Engineer: The target is a YCII-related domain-containing protein from Boletales: MSANSELSKFVVWAPDCTDEGALARRLAVRSSHLENANMLSKQGIVRTAGGVLTPDSADAAPSHRKFFGSCLIFEADSLEAVRQHVEEDVYYKTGVWDKEKLLILPILIATGLPPVVPS

The starting antibody Fv, numbered sequentially along each chain, is: VH: EVQLVQSGAEVKKPGSSVKVSCKASGGSFGISLISWVRQAPGQGLEWMGVIVPIDDYKNYAQKFQGRVTITADESTSTAYMELSSLRSEDTAVYYCARKTFDFYSYESLVYWGQGTLVTVSS VL: NFMLTQPHSVSESPGKTVTISCTRSSGSFGILHVQWYQQRPGSAPTTVIYDFKKRPSGVPDRFSGSIDSSSNSASLTISGLKTEDEADYYCQSFDVETGVVVFGGGTKLTVL

The two are predicted to dock like this:
């Protein structure tokens, strides 16, 4: 059974919950999330990631920017391996990410990714 | 640089209200956790409540429910704490504390205001 | 809804090492949910450790923090004690389920 090695990369699209406490939860646990993301990045598992902002944040002063969610590019052996990493993330566990809107999809990278930089 | 500057000391009578201000500079004011914490003479730190200014999220310690109101004005980068129905037991130093957020860094430091003494006496 | 328990006081001689404990009564510490504050008499608190082990700029590296999952406790360790370290120290955590902040009762450090 040959896995197509071209399909070893996945996008995670993770909108935040919209309840009143969601942003407070994100801010409270952000450092734990970023530390886990950094660990996975050093292992070559998270290839790039970022906080996604609302469209009106593009023209806003920093004090008026708002989170929409997160977006990550994973490299892993399977979609299920990525799902495990996602479900272990503090944003998933504490209800920062909206589990009903979260998507994990294979992606064909057309223009390359940042190189893996071990610590 | 992140700074929090609070309003000056106040002397209040029992039954009145006090409103303390906390002006923040540096960082993203709207996307931060701003807590109010008080310290009675010789006592430890007592959390009163928190606000996230951008979405007006508020949570209060149960002890202060119904007496405390925390607000924020993004245009002036200022948070406020109002405590009503003051008693002598409310004599304390009131602090604001801000857990910072920077879109581009890992830093999530807590910075403290200088404190505001509120004395409740007849 | 949890409590954070600290010893009321600790003392140690200059040049020695002291450890201040902070035990959480229920639920586990997240590795990034623990802050430590120093408060000298008459002053506002200042942060000496955030996210259990990180030091703000300007805090000496003789201050360190750790978590022990088996005892559900965080620790602040100060090595090479100086008389200027004499202060009250508070741990703090956040309850993500209820949105409340919890402080320990504080520890008075005396440098003899």
């Amino acid at each position: 059974m040959s896995a197509n090695s071209e399909l070893s990369k996945f996008v995670v699209w993770a909108p935040d919950c919209t309840d009143e406490g969601a942003l407070a939860r994100r801010l409270a646990v952000r450092s734990s999330h970023l530390e886990n993301a950094n660990m996975l990045s050093k292992q070559g598992i998270v290839r790039t990631a970022g906080g996604v902002l609302t469209p009106d944040s593009a023209d806003a002063a920093p004090s008026h920017r708002k989170f929409f969610g997160s977006c990550l590019i994973f490299e892993a052996d399977s979609l299920e391996a990525v799902r495990q990493h996602v479900e272990e993330d503090v944003y998933y566990k504490t209800g920062v990410w909206d589990k009903e809107k979260l998507l994990i999809l294979p992606i064909l990278i057309a223009t390359g990714l940042p190189p893996v930089v071990p610590s | 640089e992140v700074q929090l500057v609070q309003s000056g000391a106040e002397v209040k009578k029992p039954g009145s209200s006090v409103k303390v201000s906390c002006k923040a500079s540096g960082g993203s004011f709207g996307i931060s956790l701003i807590s109010w914490v008080r310290q009675a003479p010789g006592q430890g730190l007592e959390w009163m409540g928190v606000i996230v200014p951008i979405d007006d999220y508020k949570n209060y310690a149960q002890k202060f429910q119904g007496r405390v109101t925390i607000t924020a004005d993004e245009s002036t980068s200022t948070a406020y704490m109002e405590l009503s129905s003051l008693r002598s037991e409310d004599t304390a130093v009131y602090y604001c504390a801000r857990k910072t957020f920077d879109f581009y860094s890992y830093e999530s430091l807590v910075y403290w205001g200088q404190g505001t003494l509120v004395t409740v006496s007849s | 809804n949890f409590m954070l328990t600290q010893p009321h006081s600790v003392s140690e001689s200059p040049g020695k090492t002291v450890t201040i404990s902070c035990t959480r009564s229920s639920g586990s510490f997240g590795i990034l949910h623990v802050q430590w504050y120093q408060q000298r008499p008459g002053s506002a608190p200042t942060t000496v450790i955030y996210d259990f082990k990180k030091r703000p700029s300007g805090v000496p590296d003789r201050f360190s923090g750790s978590i022990d999952s088996s005892s559900n406790s965080a620790s602040l360790t100060i090595s090479g004690l100086k008389t200027e370290d004499e202060a009250d120290y508070y741990c703090q955590s956040f309850d993500v389920e209820t949105g409340v902040v919890v402080f320990g009762g504080g520890t008075k450090l005396t440098v003899l």

Analyst: All structures and binding outcomes here are computed predictions, untested by experiment.

Engineer: What do light-chain Lys54Gln and Val96Gln do together?

Analyst: They are predicted to weaken binding greatly. Light-chain Lys54 forms a salt bridge with target Glu35, and light-chain Val96 rests against target Thr94. The glutamines remove a charge and a nonpolar surface, and the candidate has no reliable placement. Either loss could matter. The starting design remains the current lead.

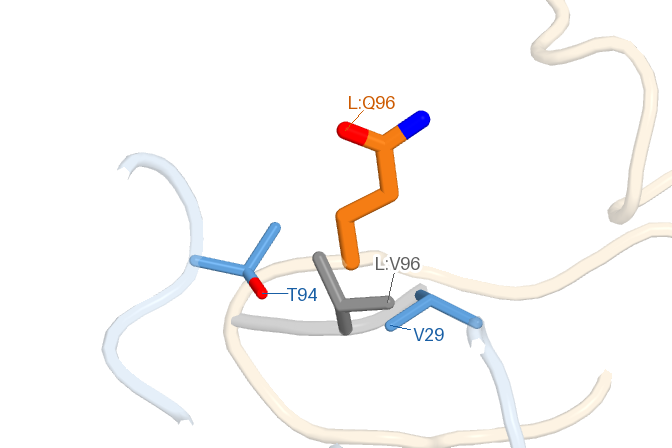
Light-chain Val96Gln is overlaid on the earlier pose, with the old side chain gray, the new one orange, and target Val29 and Thr94 blue. The close-ups each come from a single predicted structure, whose polar contacts are dashed; the text counts only contacts that most of the models share.

Engineer: How about heavy-chain Ser32Ala with Leu33Asp?

Analyst: The modelled interface deteriorates sharply. Heavy-chain Ser32 only grazes target Leu27, whereas its neighbor Leu33 lies against target Ala24, Leu27 and Ala28. The new contacts are uncertain, but a charge probably suits that nonpolar helical patch poorly.

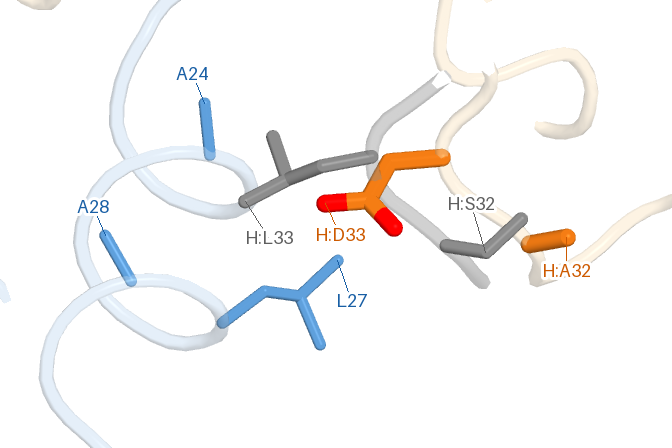
Heavy-chain Ser32Ala and Leu33Asp are overlaid on the earlier pose near target Ala24, Leu27 and Ala28.

Engineer: And heavy-chain Ile31Phe, Asp102Gln and Ser105Trp?

Analyst: That candidate is far less likely to bind, by the model. Heavy-chain Ile31 touches target Leu27 and Arg65, while heavy-chain Asp102 and Ser105 hydrogen-bond through their backbones to target Arg30. Bulkier side chains might disturb this arrangement, though no dependable pose shows how.

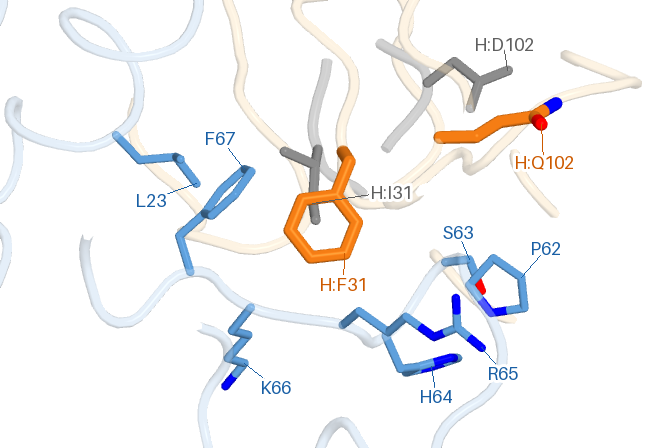
Heavy-chain Ile31Phe and Asp102Gln are overlaid on the earlier pose beside target Leu23 and Pro62 through Phe67.

Engineer: What happens with heavy-chain Leu33Phe?

Analyst: Predicted binding is about the same, so the current lead stays. The ring keeps contact with target Ala24 but loses Leu27 and Ala28. A larger nonpolar residue seems tolerable here.

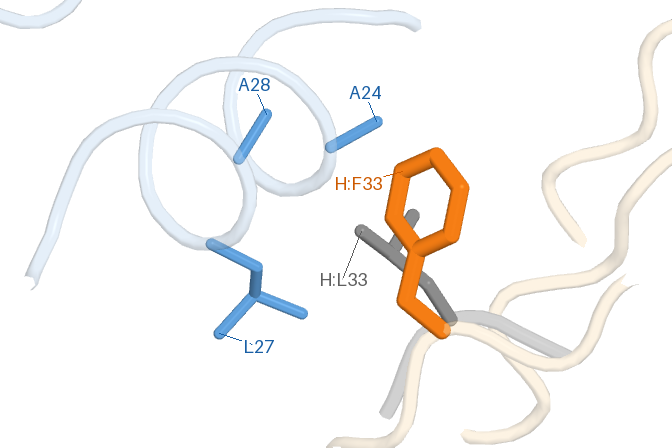
Heavy-chain Leu33Phe is shown with target Ala24, Leu27 and Ala28.

Engineer: What about heavy-chain Ser32Tyr with Glu107Asp?

Analyst: The pair is predicted to be very harmful. The original serine only brushes target Leu27, and the glutamate has no consistent target contact. With the candidate's position unresolved, the contacts don't explain the result.

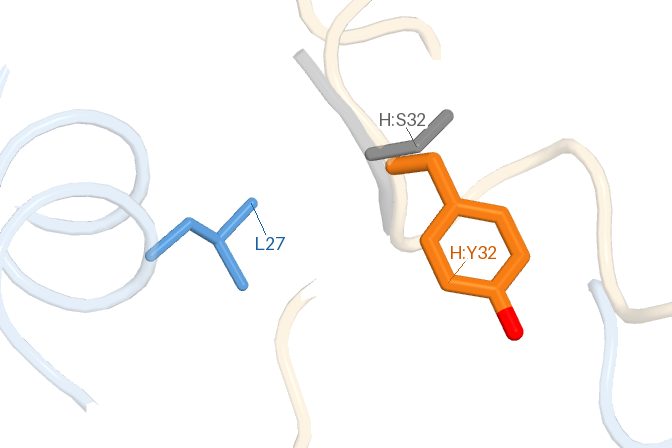
Heavy-chain Ser32Tyr is overlaid on the earlier pose beside target Leu27.

Engineer: Suppose we combine heavy-chain Phe101Thr and light-chain Val96His?

Analyst: The modelled interface deteriorates. Heavy-chain Phe101 nestles against target Leu27, Arg30 and Phe67, a surface that threonine is probably too small to cover. The histidine also replaces the valine touching target Thr94. Neither new residue can be placed confidently or blamed separately.

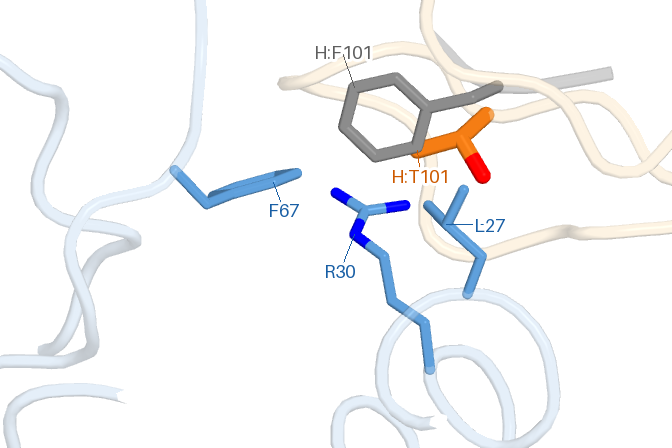
Heavy-chain Phe101Thr is shown with target Leu27, Arg30 and Phe67.

Engineer: What does light-chain Lys53Met do?

Analyst: It is predicted to weaken binding severely, leaving no trustworthy pose. The lysine hardly reaches target Glu35, so direct contact explains little. Its positive charge may help attract that glutamate from a distance.

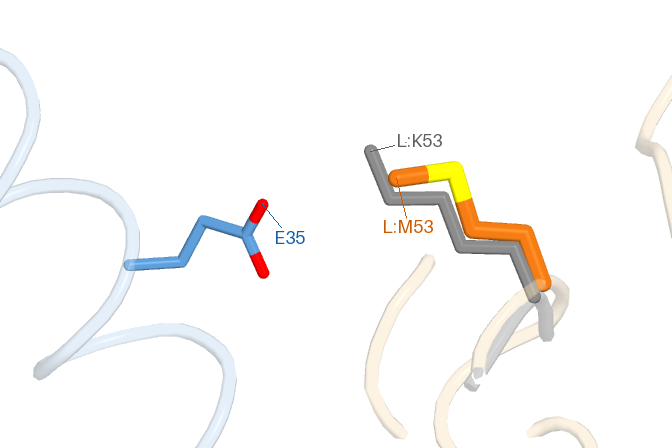
Light-chain Lys53Met is overlaid on the earlier pose near target Glu35.

Engineer: And heavy-chain Leu33Asp alone?

Analyst: By the model, binding becomes much less likely, so this mutation is damaging even without heavy-chain Ser32Ala. Leucine's fit against target Ala24, Leu27 and Ala28 gives way to an uncertain placement. Since phenylalanine is tolerated, the likely problem is burying a short, charged side chain against nonpolar ones.

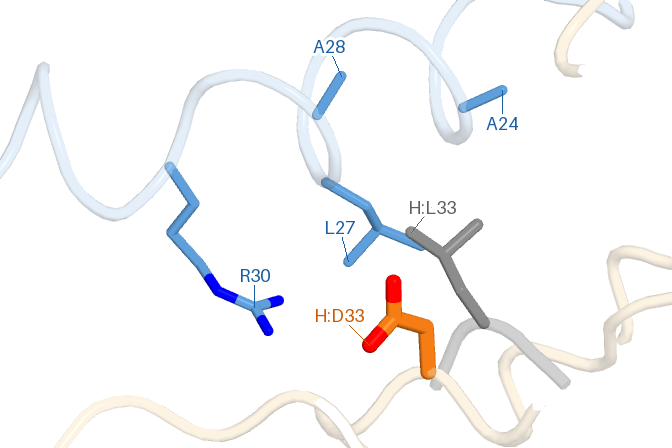
Heavy-chain Leu33Asp is shown with target Ala24, Leu27, Ala28 and Arg30.

Engineer: How does heavy-chain Tyr106Asp fare?

Analyst: The modelled interface improves, and this candidate becomes the current lead. Tyrosine touches target Leu34 and Asn38 and hydrogen-bonds to the latter, while aspartate keeps only the Leu34 contact. Those losses don't explain the gain, although a negative charge might complement nearby target Arg30.

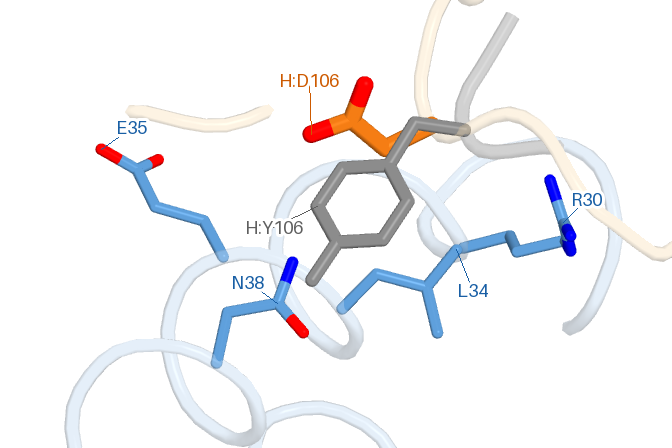
Heavy-chain Tyr106Asp is shown with target Arg30, Leu34, Glu35 and Asn38.

Engineer: What if we add heavy-chain Leu33Phe and Asp55Asn, plus light-chain Gly99Leu?

Analyst: Together they are predicted to strengthen binding, and all three join the current lead. Phenylalanine here covers target Ala24, Leu27 and Ala28, as leucine does. Where heavy-chain Asp55 only skims target Glu20 and Leu23, asparagine hydrogen-bonds to the Glu20 backbone and may relieve charge repulsion. Light-chain Leu99 reaches target Ala24 and Arg25, where glycine makes no lasting contact.

Meanwhile, heavy-chain Val52 loosens from target Leu23, heavy-chain Ile54 leaves target Lys66, and heavy-chain Lys99 loses its hydrogen bond to the target Ala28 backbone. The new contacts plausibly outweigh these losses, but no single mutation can take the credit.

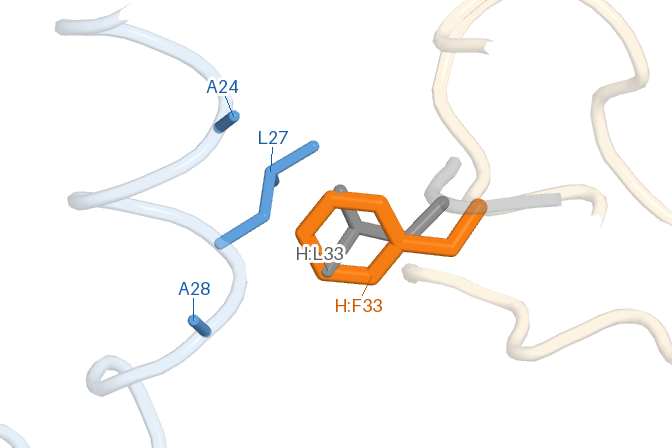
Heavy-chain Leu33Phe is shown beside target Ala24, Leu27 and Ala28.

Engineer: What comes of heavy-chain Val52Leu with Phe103Leu?

Analyst: They are predicted to be harmless but bring no gain, so neither is kept. Heavy-chain Leu52 settles against target Leu23, Ala24 and Leu27, which valine only grazes. Heavy-chain Leu103 retains target Phe67 but loses the Gly51 contact and its backbone hydrogen bond to Arg30. Heavy-chain Ile54 also leaves target His64. The gains and losses may cancel.

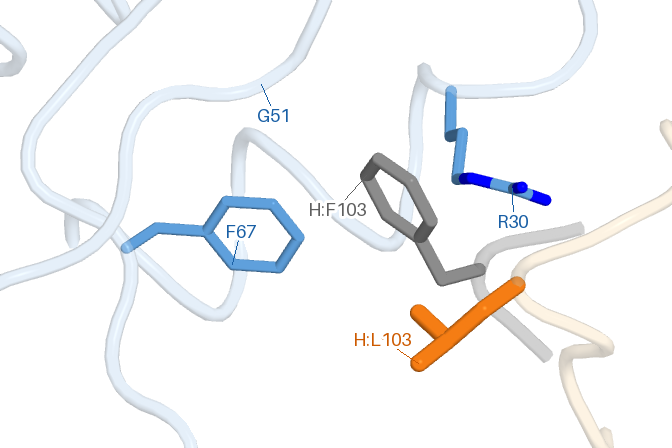
Heavy-chain Phe103Leu is shown with target Arg30, Gly51 and Phe67.

Engineer: And heavy-chain Ile54Thr, Tyr57Asn and Phe103Val?

Analyst: The modelled interface deteriorates badly, with no clear binding position. In the current lead, the isoleucine meets target His64, the tyrosine covers target Glu20, Gly21 and Ala24, and the phenylalanine engages target Arg30, Gly51 and Phe67. Shrinking all three probably removes too much packing surface.

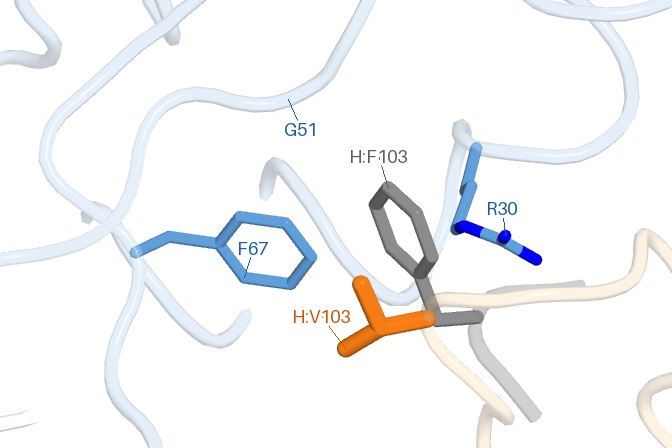
Heavy-chain Phe103Val is shown with target Arg30, Gly51 and Phe67.

Engineer: What about heavy-chain Val52Leu by itself?

Analyst: Predicted binding hardly moves, and the current lead stands. Leucine again fits more closely against target Leu23, Ala24 and Leu27. Heavy-chain Ser28 gains contact with target Ser63 and heavy-chain Tyr104 hydrogen-bonds to target Arg65, but heavy-chain Ile31 loses target Leu27. Added contacts need not mean a better interface.

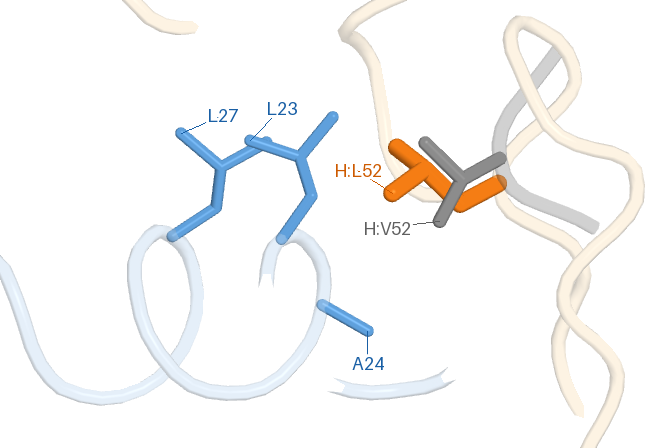
Heavy-chain Val52Leu is shown with target Leu23, Ala24 and Leu27.

Engineer: How do heavy-chain Phe101Arg and Tyr104Asp fare?

Analyst: This candidate is much less likely to bind, by the model, and cannot be placed reliably. The tyrosine has no stable target contact, while the phenylalanine sits against target Leu27, Arg30 and Phe67. Arginine there might spoil the packing and repel Arg30, though the aspartate could contribute too.

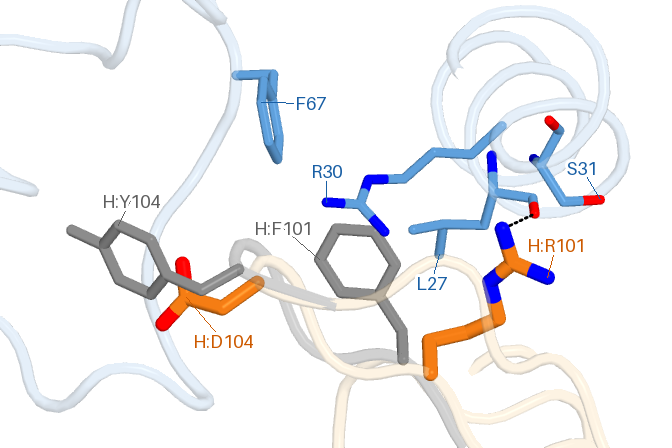
Heavy-chain Phe101Arg and Tyr104Asp are shown with target Leu27, Arg30, Ser31 and Phe67.

Engineer: And heavy-chain Phe33Met with light-chain Leu32Ser?

Analyst: The pair is predicted to be helpful and enters the current lead. Methionine, nonpolar but flexible, keeps target Leu27 and Ala28 while giving up Ala24. Light-chain position 32 only brushes target Ser32 before and after. Elsewhere, heavy-chain Ser28 gains target Ser63 and light-chain Phe94 gains target Val29, suggesting a resettling that either mutation could cause.

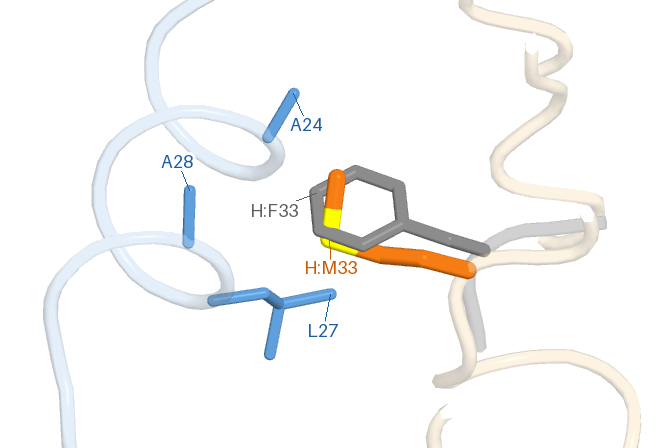
Heavy-chain Phe33Met is shown with target Ala24, Leu27 and Ala28.

Engineer: Which design is best overall?

Analyst: The current lead, carrying heavy-chain Leu33Met, Asp55Asn and Tyr106Asp with light-chain Leu32Ser and Gly99Leu. Its modelled interface is far better than the starting one, though confidence in it is moderate. Its sequence is: VH: EVQLVQSGAEVKKPGSSVKVSCKASGGSFGISMISWVRQAPGQGLEWMGVIVPINDYKNYAQKFQGRVTITADESTSTAYMELSSLRSEDTAVYYCARKTFDFYSDESLVYWGQGTLVTVSS VL: NFMLTQPHSVSESPGKTVTISCTRSSGSFGISHVQWYQQRPGSAPTTVIYDFKKRPSGVPDRFSGSIDSSSNSASLTISGLKTEDEADYYCQSFDVETLVVVFGGGTKLTVL

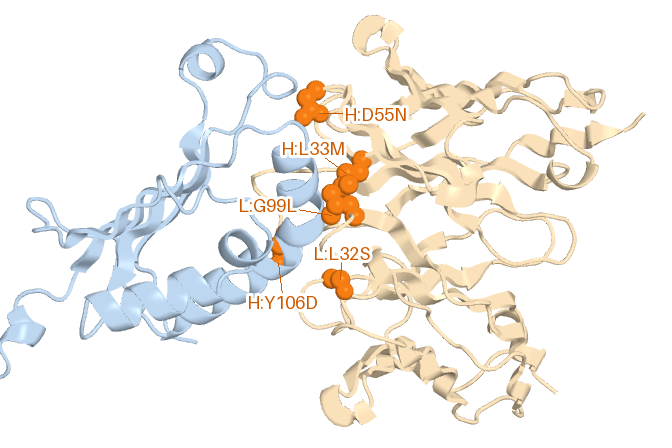
The whole final complex shows the target in pale blue and the binder in pale orange, with mutated side chains as orange spheres.

Engineer: What does this target want from a binder?

Analyst: The predictions favor nonpolar cover for the target helix around Ala24, Leu27 and Ala28, supplied by heavy-chain Ile31, Met33, Val52 and Tyr57 and light-chain Phe94 and Leu99. Heavy-chain position 33 also accepts leucine or phenylalanine. They favor large hydrophobic residues at heavy-chain 101 and 103 against target Phe67, with the backbone of heavy-chain 102, 103 and 105 hydrogen-bonding to target Arg30.

At the edges, they favor aspartate at heavy-chain 106, and polar partners such as heavy-chain Asn55 for the target Glu20 backbone and light-chain Asp51 for target Ser31. They argue against aspartate at heavy-chain 33 and against losing light-chain Lys53 near target Glu35. Less certainly, because those mutations come in combinations, they disfavor neutralizing light-chain Lys54 or putting a small or charged residue at heavy-chain 101.